A binder at this site had to satisfy two kinds of chemistry at once: cover a nonpolar patch of leucine, methionine and valine on the target's helices, and supply partners for the charged side chains and backbone groups beside it. The target was an HTH arsR-type domain-containing protein from unclassified Candidatus Peregrinibacteria, and the binder was a 121-residue nanobody.

Target sequence: MLSESHRQFLKTLGNPKRMELMLLLMQRPMTVTELMEKSDMEQSTVSHHLKRLKLCQFVKNKVNGKERIYSVNEETIEPLFRLMNKHVKKYCQRLCCQPS

Starting nanobody: QVQLVESGGGLVQAGGSLRLSCAASGFTVSTGSFYWYRQAPGKEREWVAAIRRDGNRTRYADSVKGRFTISRDNAKNTVYLQMNSLKPEDTAVYYCNVDILVELLQLKEYWGQGTQVTVSA

Predicted structure:
């Protein structure tokens, strides 16, 4: 049985916009401006989702001059994404993993 | 090996037009989200335009809206930047940039070498 913490963890990742930000940050650390440039999101939307991701420690930030730089939590979240990719690559050969 | 090669830069008079090309090799352009950036001497690199992996959505910096158009030609495996009504302030090295989805949860970023655009008064 999933705990409430596990449910909230999965719901946080289940949002398509938050997942897009995570994919961008998995490449390298980025500022809000860079995330806006590489996505279809306005600044308020990016900031909103980053706040949610930071509260759950999916991402961390650091001030660098005038801008905050966001990065993925490398201790837990980066390994999780690598495992998810491995699973999809190995097992998602059927239509259930195909986009509609 | 992924490679991006920009071309089509040059010298043009204000009010003129140029079409930049970004020829891709090592992957299919339909799998990448493409961006054009530019850098004028002594300035930081700035974002100019984006075309999403889906091919449906484009975005532009305010300074170029209505004058520049980014497009994709899957048959030639090339992304274009059509630049119209050029101004001297558009003078810069223009860079092609791509994020390729190599796994469901993994993007890889690549840059081209740049092509010079010079707009004379």
């Amino acid at each position: 049985m999933l705990s409430e913490s596990h449910r909230q963890f999965l719901k946080t990742l289940g949002n398509p916009k938050r997942m897009e930000l995570m994919l961008l940050l998995m490449q390298r650390p980025m500022t809000v401006t860079e995330l806006m440039e590489k996505s279809d999101m306005e600044q308020s939307t990016v900031s909103h989702h980053l706040k949610r991701l930071k509260l759950c420690q999916f991402v961390k930030n650091k001030v660098n001059g005038k801008e905050r730089i966001y990065s993925v939590n490398e201790e837990t979240i980066e390994p999780l994404f690598r495992l998810m990719n491995k699973h999809v690559k190995k097992y998602c050969q059927r239509l259930c993993c195909q986009p509609s | 090996q992924v490679q991006l090669v920009e071309s089509g830069g040059g010298l043009v008079q204000a009010g003129g037009s140029l079409r930049l090309s970004c020829a891709a090799s090592g992957f299919t352009v339909s799998t990448g989200s493409f961006y054009w950036y530019r850098q004028a001497p002594g300035k930081e690199r700035e974002w100019v335009a984006a075309i999403r992996r889906d091919g449906n959505r484009t975005r532009y910096a305010d300074s170029v809206k209505g004058r520049f158009t980014i497009s994709r030609d899957n048959a030639k495996n090339t992304v274009y930047l059509q630049m119209n009504s050029l101004k001297p302030e558009d003078t810069a090295v223009y860079y092609c940039n791509v994020d390729i989805l190599v796994e469901l949860l993994q993007l890889k970023e690549y840059w081209g070498q740049g092509t010079q655009v010079t707009v004379s008064a």

Residues are numbered sequentially along each chain, not by an antibody scheme. Every structure was computed, and every effect came from comparing predicted interfaces rather than from measurement.

In the starting design, the binder's CDR3 loop laid L104, L105 and L107 on the nonpolar patch. Its Y35, N97, D99 and E109 surrounded target K38, while the CDR2 arginines R52, R57 and R59 gathered near target D40. Each variant was made from the current lead, the best design up to that point, beginning with this one.

In terms of predicted binding, D99S+L105T+E109D was a large step backward from the current lead. No reliable pose emerged, so only the old contacts offered clues. Binder L105 had rested against target M19, L23, F81, M84 and N85, which a small, polar threonine would probably cover poorly. Both acidic partners of target K38 changed as well.

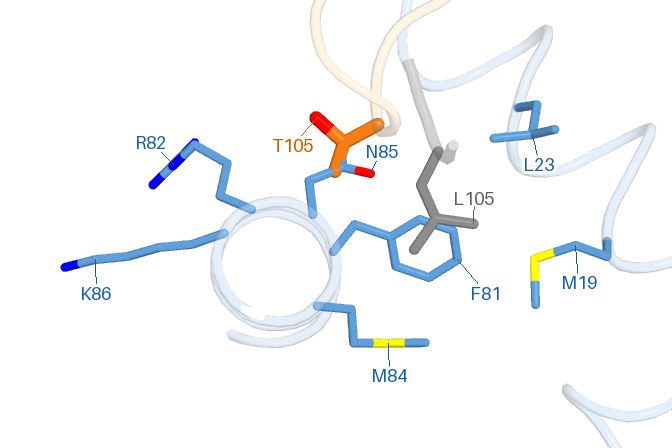
L105T laid onto the earlier design's pose, with the old side chain gray, the new one orange and target residues, including L23, F81 and M84, blue. Each close-up shows one of several predicted models, with close polar atoms joined by dashes; some don't hold up in repeat predictions, and the text doesn't count them.

Variant D99N+L104F+L107I, modelled against the target, showed essentially no change in affinity and was set aside. Binder N99 gave up the salt bridge to target K38, and I107 retained only target L23 of its former partners. Binder F104 stayed on target V88 and added a backbone hydrogen bond to N85, perhaps offsetting those losses.

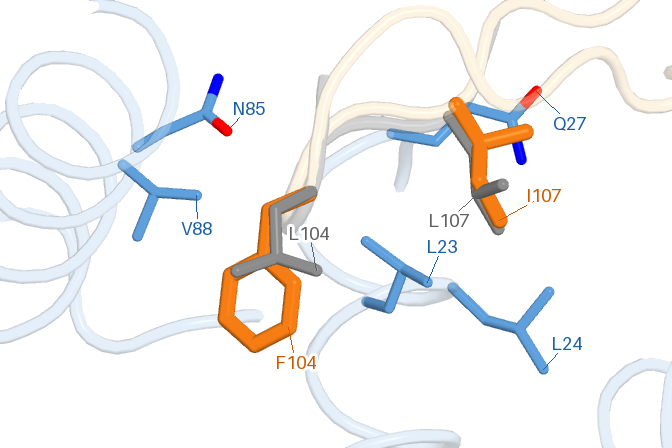
L104F and L107I beside target L23, L24, Q27, N85 and V88.

Here R52K+R59D+L105Q sharply lowered predicted binding. The binder could not be placed with confidence. Its R59 had lain against target D40, where an aspartate would bring like charges together, and Q105 put a polar amide where leucine had covered a largely nonpolar surface. Either could have hurt, as could shortening R52.

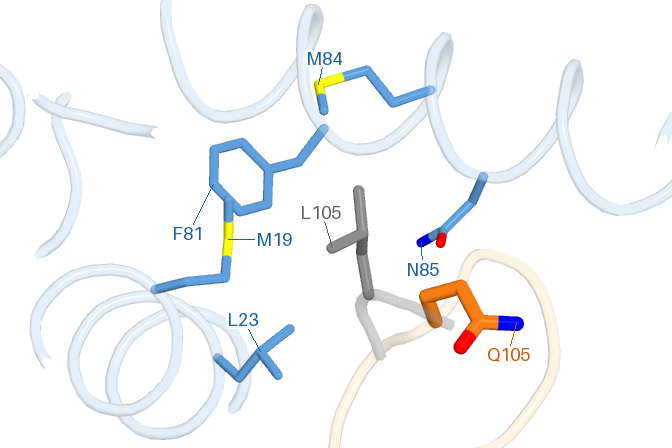
L105Q laid onto the earlier design's pose, near target M19, L23, F81 and M84.

The binder was altered by R52W+D99Y+L107I, and its modelled grip was greatly loosened. Binder R52 and D99 had formed salt bridges with target E20 and K38, respectively. Bulky, neutral rings could replace neither bridge and may have crowded the site, though no dependable pose was available to show it.

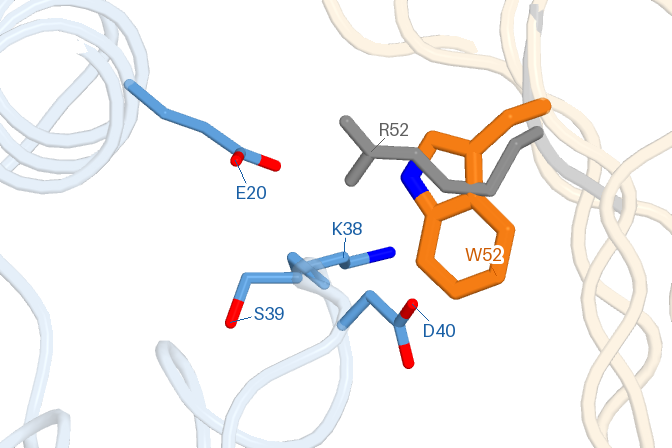
R52W with target E20, K38, S39 and D40.

For Y35E+D99Y+L107H, the computed verdict was a severely impaired binder. Its position on the target was uncertain. Two mutations disturbed the residues around target K38, and the third offered a polar histidine to target L23 and L24, so both kinds of chemistry may have suffered.

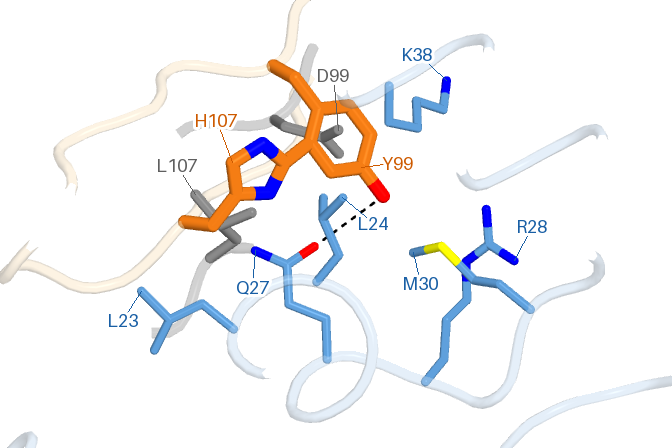
L107H and D99Y among target L23, L24, Q27 and K38.

R59F+D99G+L105Y was a major setback in predicted binding. No convincing complex formed in the prediction. Phenylalanine could not reproduce the hydrogen bonds from binder R59 to the backbone of target M36 and S39, glycine offered target K38 no side chain, and tyrosine may have been too large for the space L105 had filled.

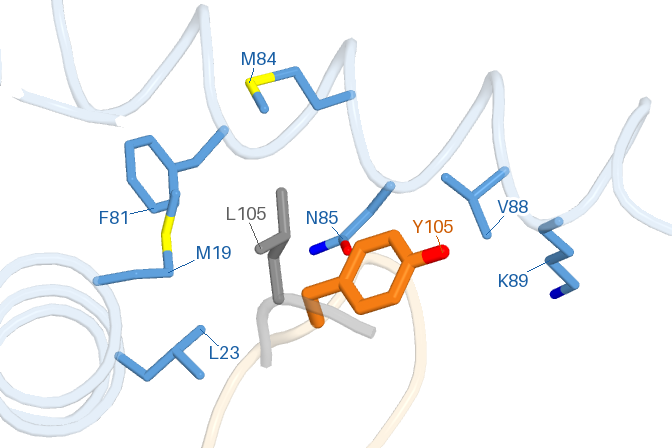
L105Y laid onto the earlier design's pose, near target L23, F81, M84 and N85.

Variant Y35Q+L107I, assessed against the target, lost predicted affinity. In CDR1, Y35 had both leaned on target K38 and hydrogen-bonded to its backbone, whereas Q35 offered that lysine only a hydrogen bond. Binder I107 still reached target L23, L24 and Q27, which made the missing ring the likelier, though unproven, cause.

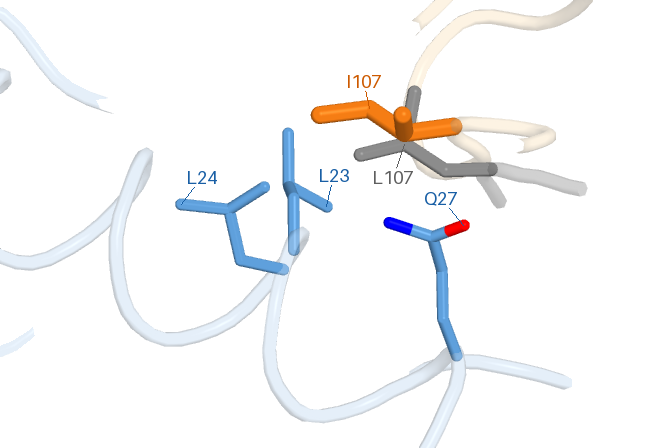
L107I against target L23, L24 and Q27.

R59N+D99S lowered computed binding by a wide margin. With no trustworthy pose, the explanation remained a guess: asparagine may have fallen short of the target backbone at M36 and S39, while serine removed a negative charge from beside target K38.

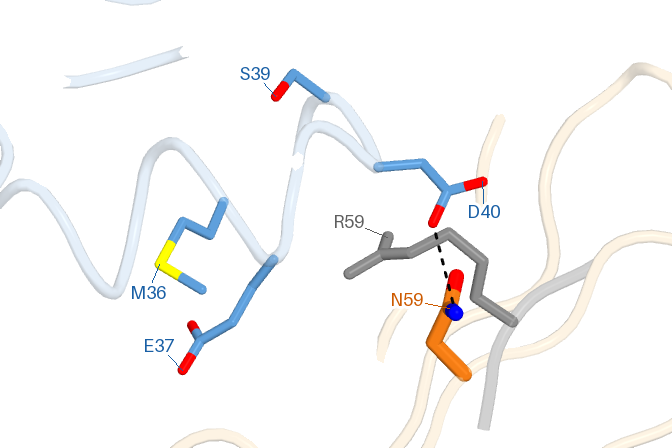
R59N with target M36, E37, S39 and D40.

When the binder was altered by S33N+L104P, its predicted grip tightened, and this variant became the current lead. Position 33 in CDR1 had no lasting target contact before or after. Binder P104 sat on target V88 as leucine had, and binder R52 gained a salt bridge to target D40. Proline restricts the backbone and may have steadied CDR3, but neither mutation was tested alone.

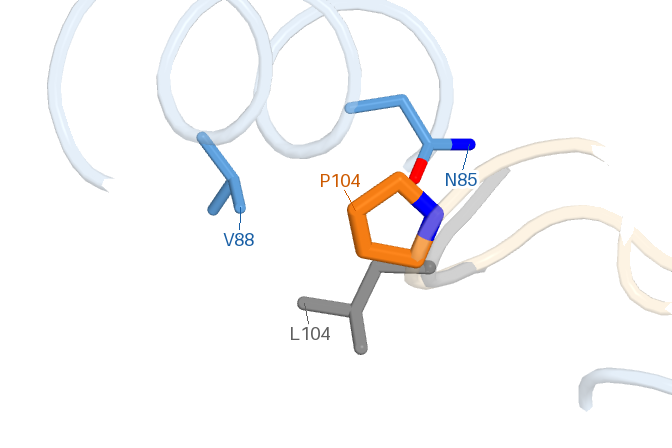
L104P beside target N85 and V88.

The predicted verdict on R59P+L101R was an equivalent binder, so neither mutation was kept. Binder P59 only grazed target D40, surrendering arginine's salt bridge and its hydrogen bonds to the target backbone, while R101 just reached target L23. Binder R52 also lost target D40. Despite some new packing elsewhere, the contacts did not explain why these losses cost so little.

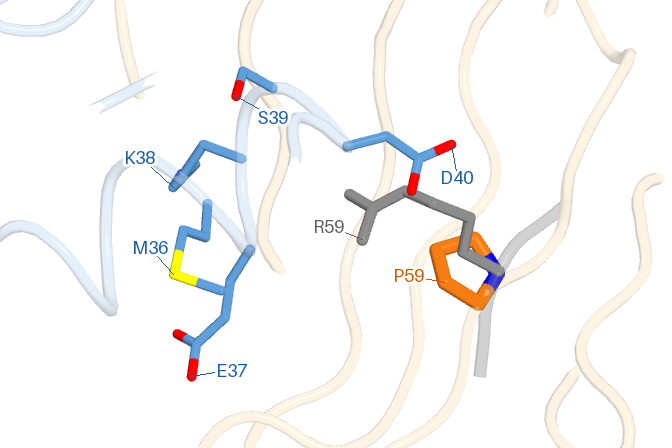
R59P along the target stretch from M36 to D40.

In terms of modelled binding, R52Y+D99T+L101F was neither a gain nor a loss, and the current lead stood. Binder Y52 traded salt bridges with target E20 and D40 for packing and hydrogen bonds to the backbone of E37 and S39. Binder T99 scarcely met target K38, but F101 made new contact with target L23. Added packing plausibly balanced the lost charge pairs.

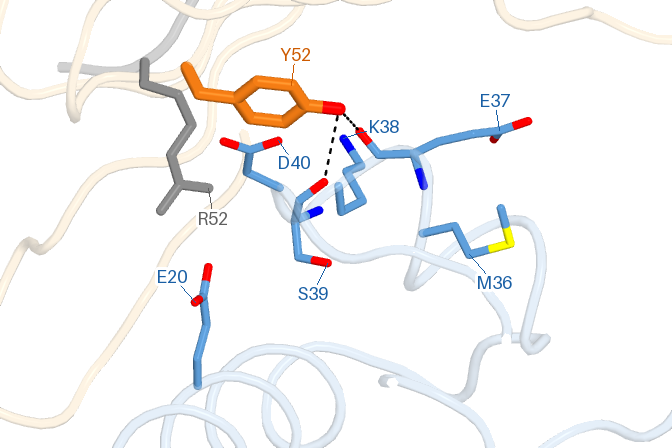
R52Y with target E20, E37, S39 and D40.

Variant D99E+L105I showed a steep loss in predicted affinity. Both mutations looked conservative, yet the binder had no well-defined pose. Glutamate kept the charge facing target K38 but lengthened its reach, and isoleucine moved a branch toward the backbone where leucine had fitted target L23, M84 and N85. Shape apparently mattered at one or both positions.

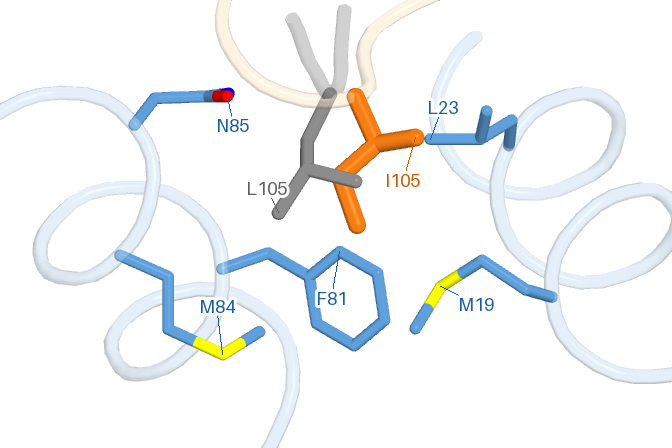
L105I laid onto the earlier design's pose, near target L23, F81, M84 and N85.

Here R52K+R59L+D99W greatly reduced expected binding. The new contacts could not be read reliably. Leucine lacked the groups with which binder R59 had engaged target D40 and the nearby backbone, lysine offered fewer hydrogen-bonding options than R52, and tryptophan may have crowded target K38.

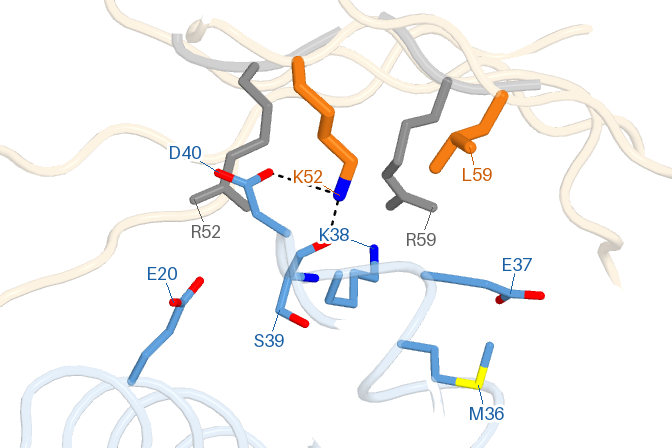
R52K and R59L near target E20, M36, S39 and D40.

Altering the binder by Y35L+R52F+R59S loosened its computed grip. Binder L35 lay against target E37 and K38, and F52 against target K38, S39 and D40, but their predecessors' polar bonds were gone. Binder S59 made no consistent contact. Nonpolar packing seemed a poor substitute on this polar stretch.

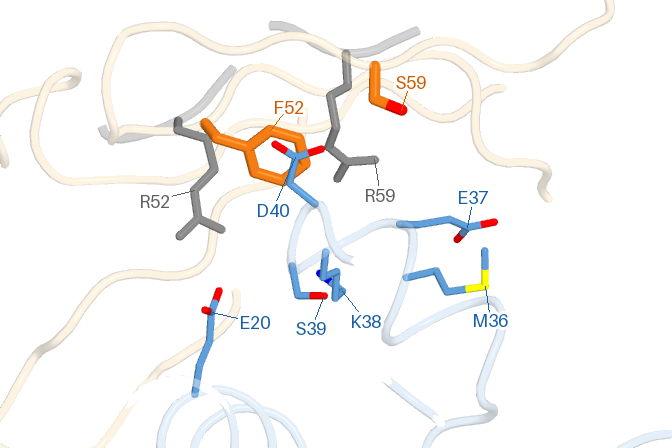
R52F and R59S near target E20, K38, S39 and D40.

For D99T+L101F+Q106L, the predicted verdict was an improved binder, and it became the current lead. Binder F101 settled on target L23, where L101 had made no stable contact, and L106 pressed on target N85, which glutamine had only brushed. Binder T99 again gave up the salt bridge to target K38. Since D99T+L101F had been neutral alongside R52Y, the difference lay in adding L106, retaining R52, or both.

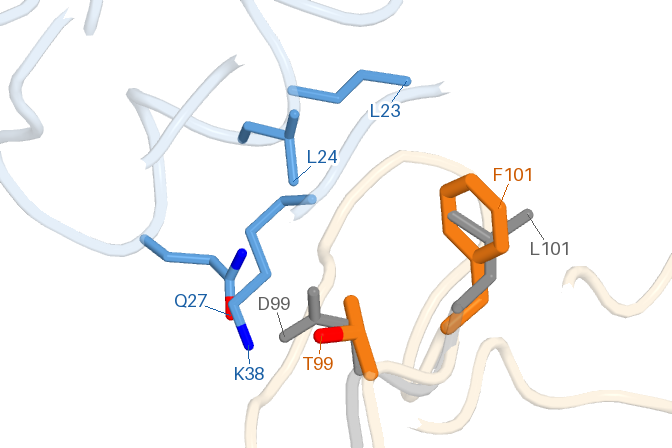
D99T and L101F with target L23, L24, Q27 and K38.

In predicted binding, N97K+E103V fell far behind the current lead. No credible pose was found. Binder N97 had hydrogen-bonded to target K38, so a lysine there probably faced repulsion. Valine also removed the carboxylate with which binder E103 had paired with target K89.

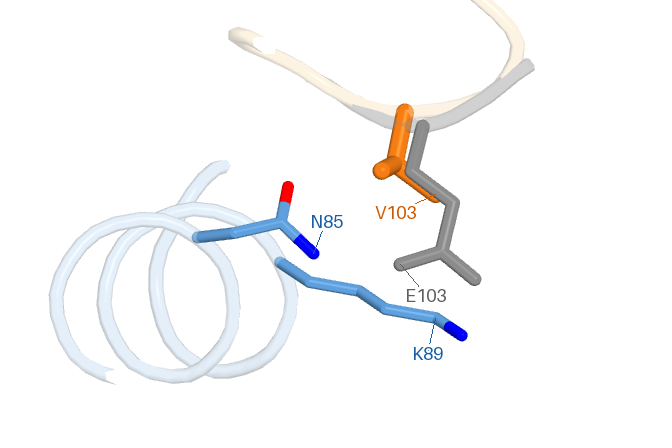
E103V laid onto the earlier design's pose, beside target N85 and K89.

Variant N97V+E109D, modelled against the target, lost affinity. Binder V97 dropped the hydrogen bond to target K38, although T99 picked one up. The shorter D109 kept its salt bridge to target K38 but lost the one to R28, suggesting that glutamate's length let it serve both. Binder L106 also came away from target N85.

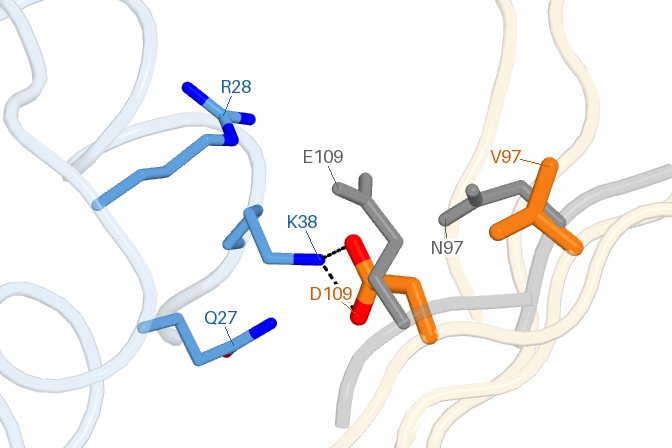
E109D and N97V with target Q27, R28 and K38.

Here L106Y+L107Q lowered predicted binding drastically. The contacts changed only modestly: binder Y106 still lay on target N85, while Q107 kept target L23 and Q27, gained a hydrogen bond to the latter and lost L24. Placing an amide against leucines may have been costly, but the contacts alone did not account for so large a drop.

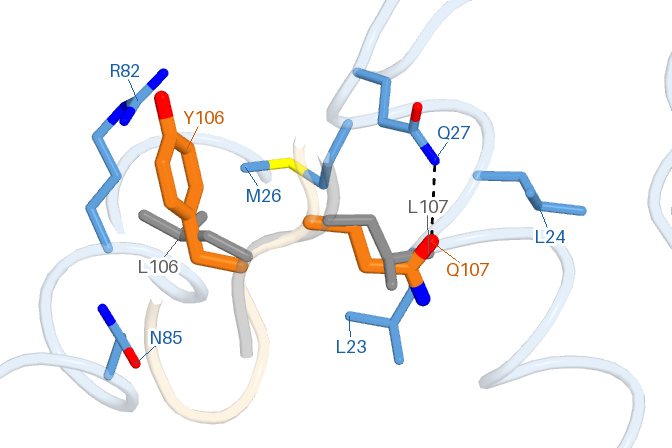
L106Y and L107Q among target L23, L24, Q27 and N85.

The binder was altered by L106M+E109S, and its expected grip became much weaker. Its placement was left unresolved. Serine could form neither of the salt bridges from binder E109 to target R28 and K38, which seemed a greater disruption than exchanging one nonpolar side chain for another at 106, though the two were not separated.

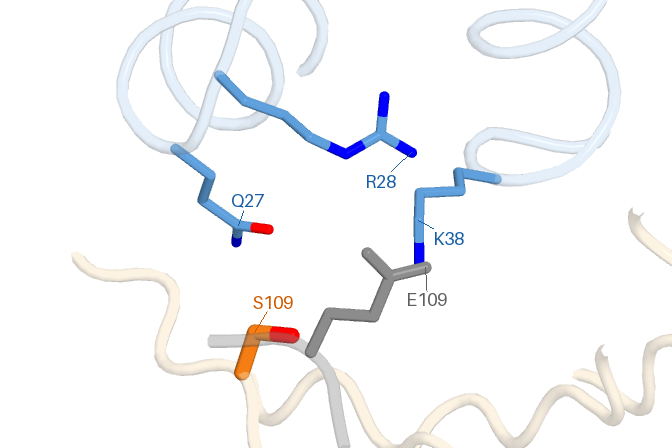
E109S beside target Q27, R28 and K38.

The best design overall carried S33N+D99T+L101F+L104P+Q106L. It was predicted to bind far better than the starting nanobody, with moderate confidence in its modelled interface.

Final nanobody: QVQLVESGGGLVQAGGSLRLSCAASGFTVSTGNFYWYRQAPGKEREWVAAIRRDGNRTRYADSVKGRFTISRDNAKNTVYLQMNSLKPEDTAVYYCNVTIFVEPLLLKEYWGQGTQVTVSA

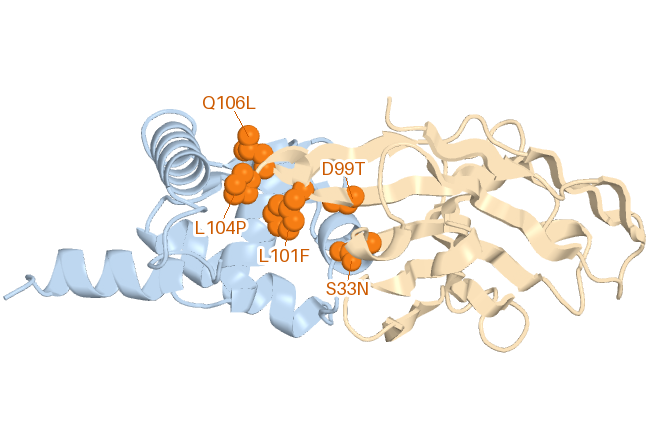
The whole final complex, with the target pale blue, the binder pale orange and the side chains that differ from the start as orange spheres.

Because mutations always came in groups, the lessons for single positions were inferences. On the target's helices, the predictions favored a nonpolar CDR3: F101 on target L23, P104 on target V88, and leucines at 105, 106 and 107 across target L23, L24, M84 and N85. Every variant that replaced binder L105 fared far worse, as did those with a polar residue at 107.

Around that patch, the predictions favored polar partners with enough reach: binder Y35 and N97 at target K38, E109 between target R28 and K38, E103 at target K89, and CDR2 arginines near target E20 and D40. Some salt bridges were dispensable, since R52 and R59 were each replaced in a neutral variant, and position 99 accepted threonine or asparagine. What the predictions argued against was bulky rings or very small residues at 99, removing the ring at 35, shortening E109, setting like charges against target K38 or D40, and making the CDR3 leucines polar.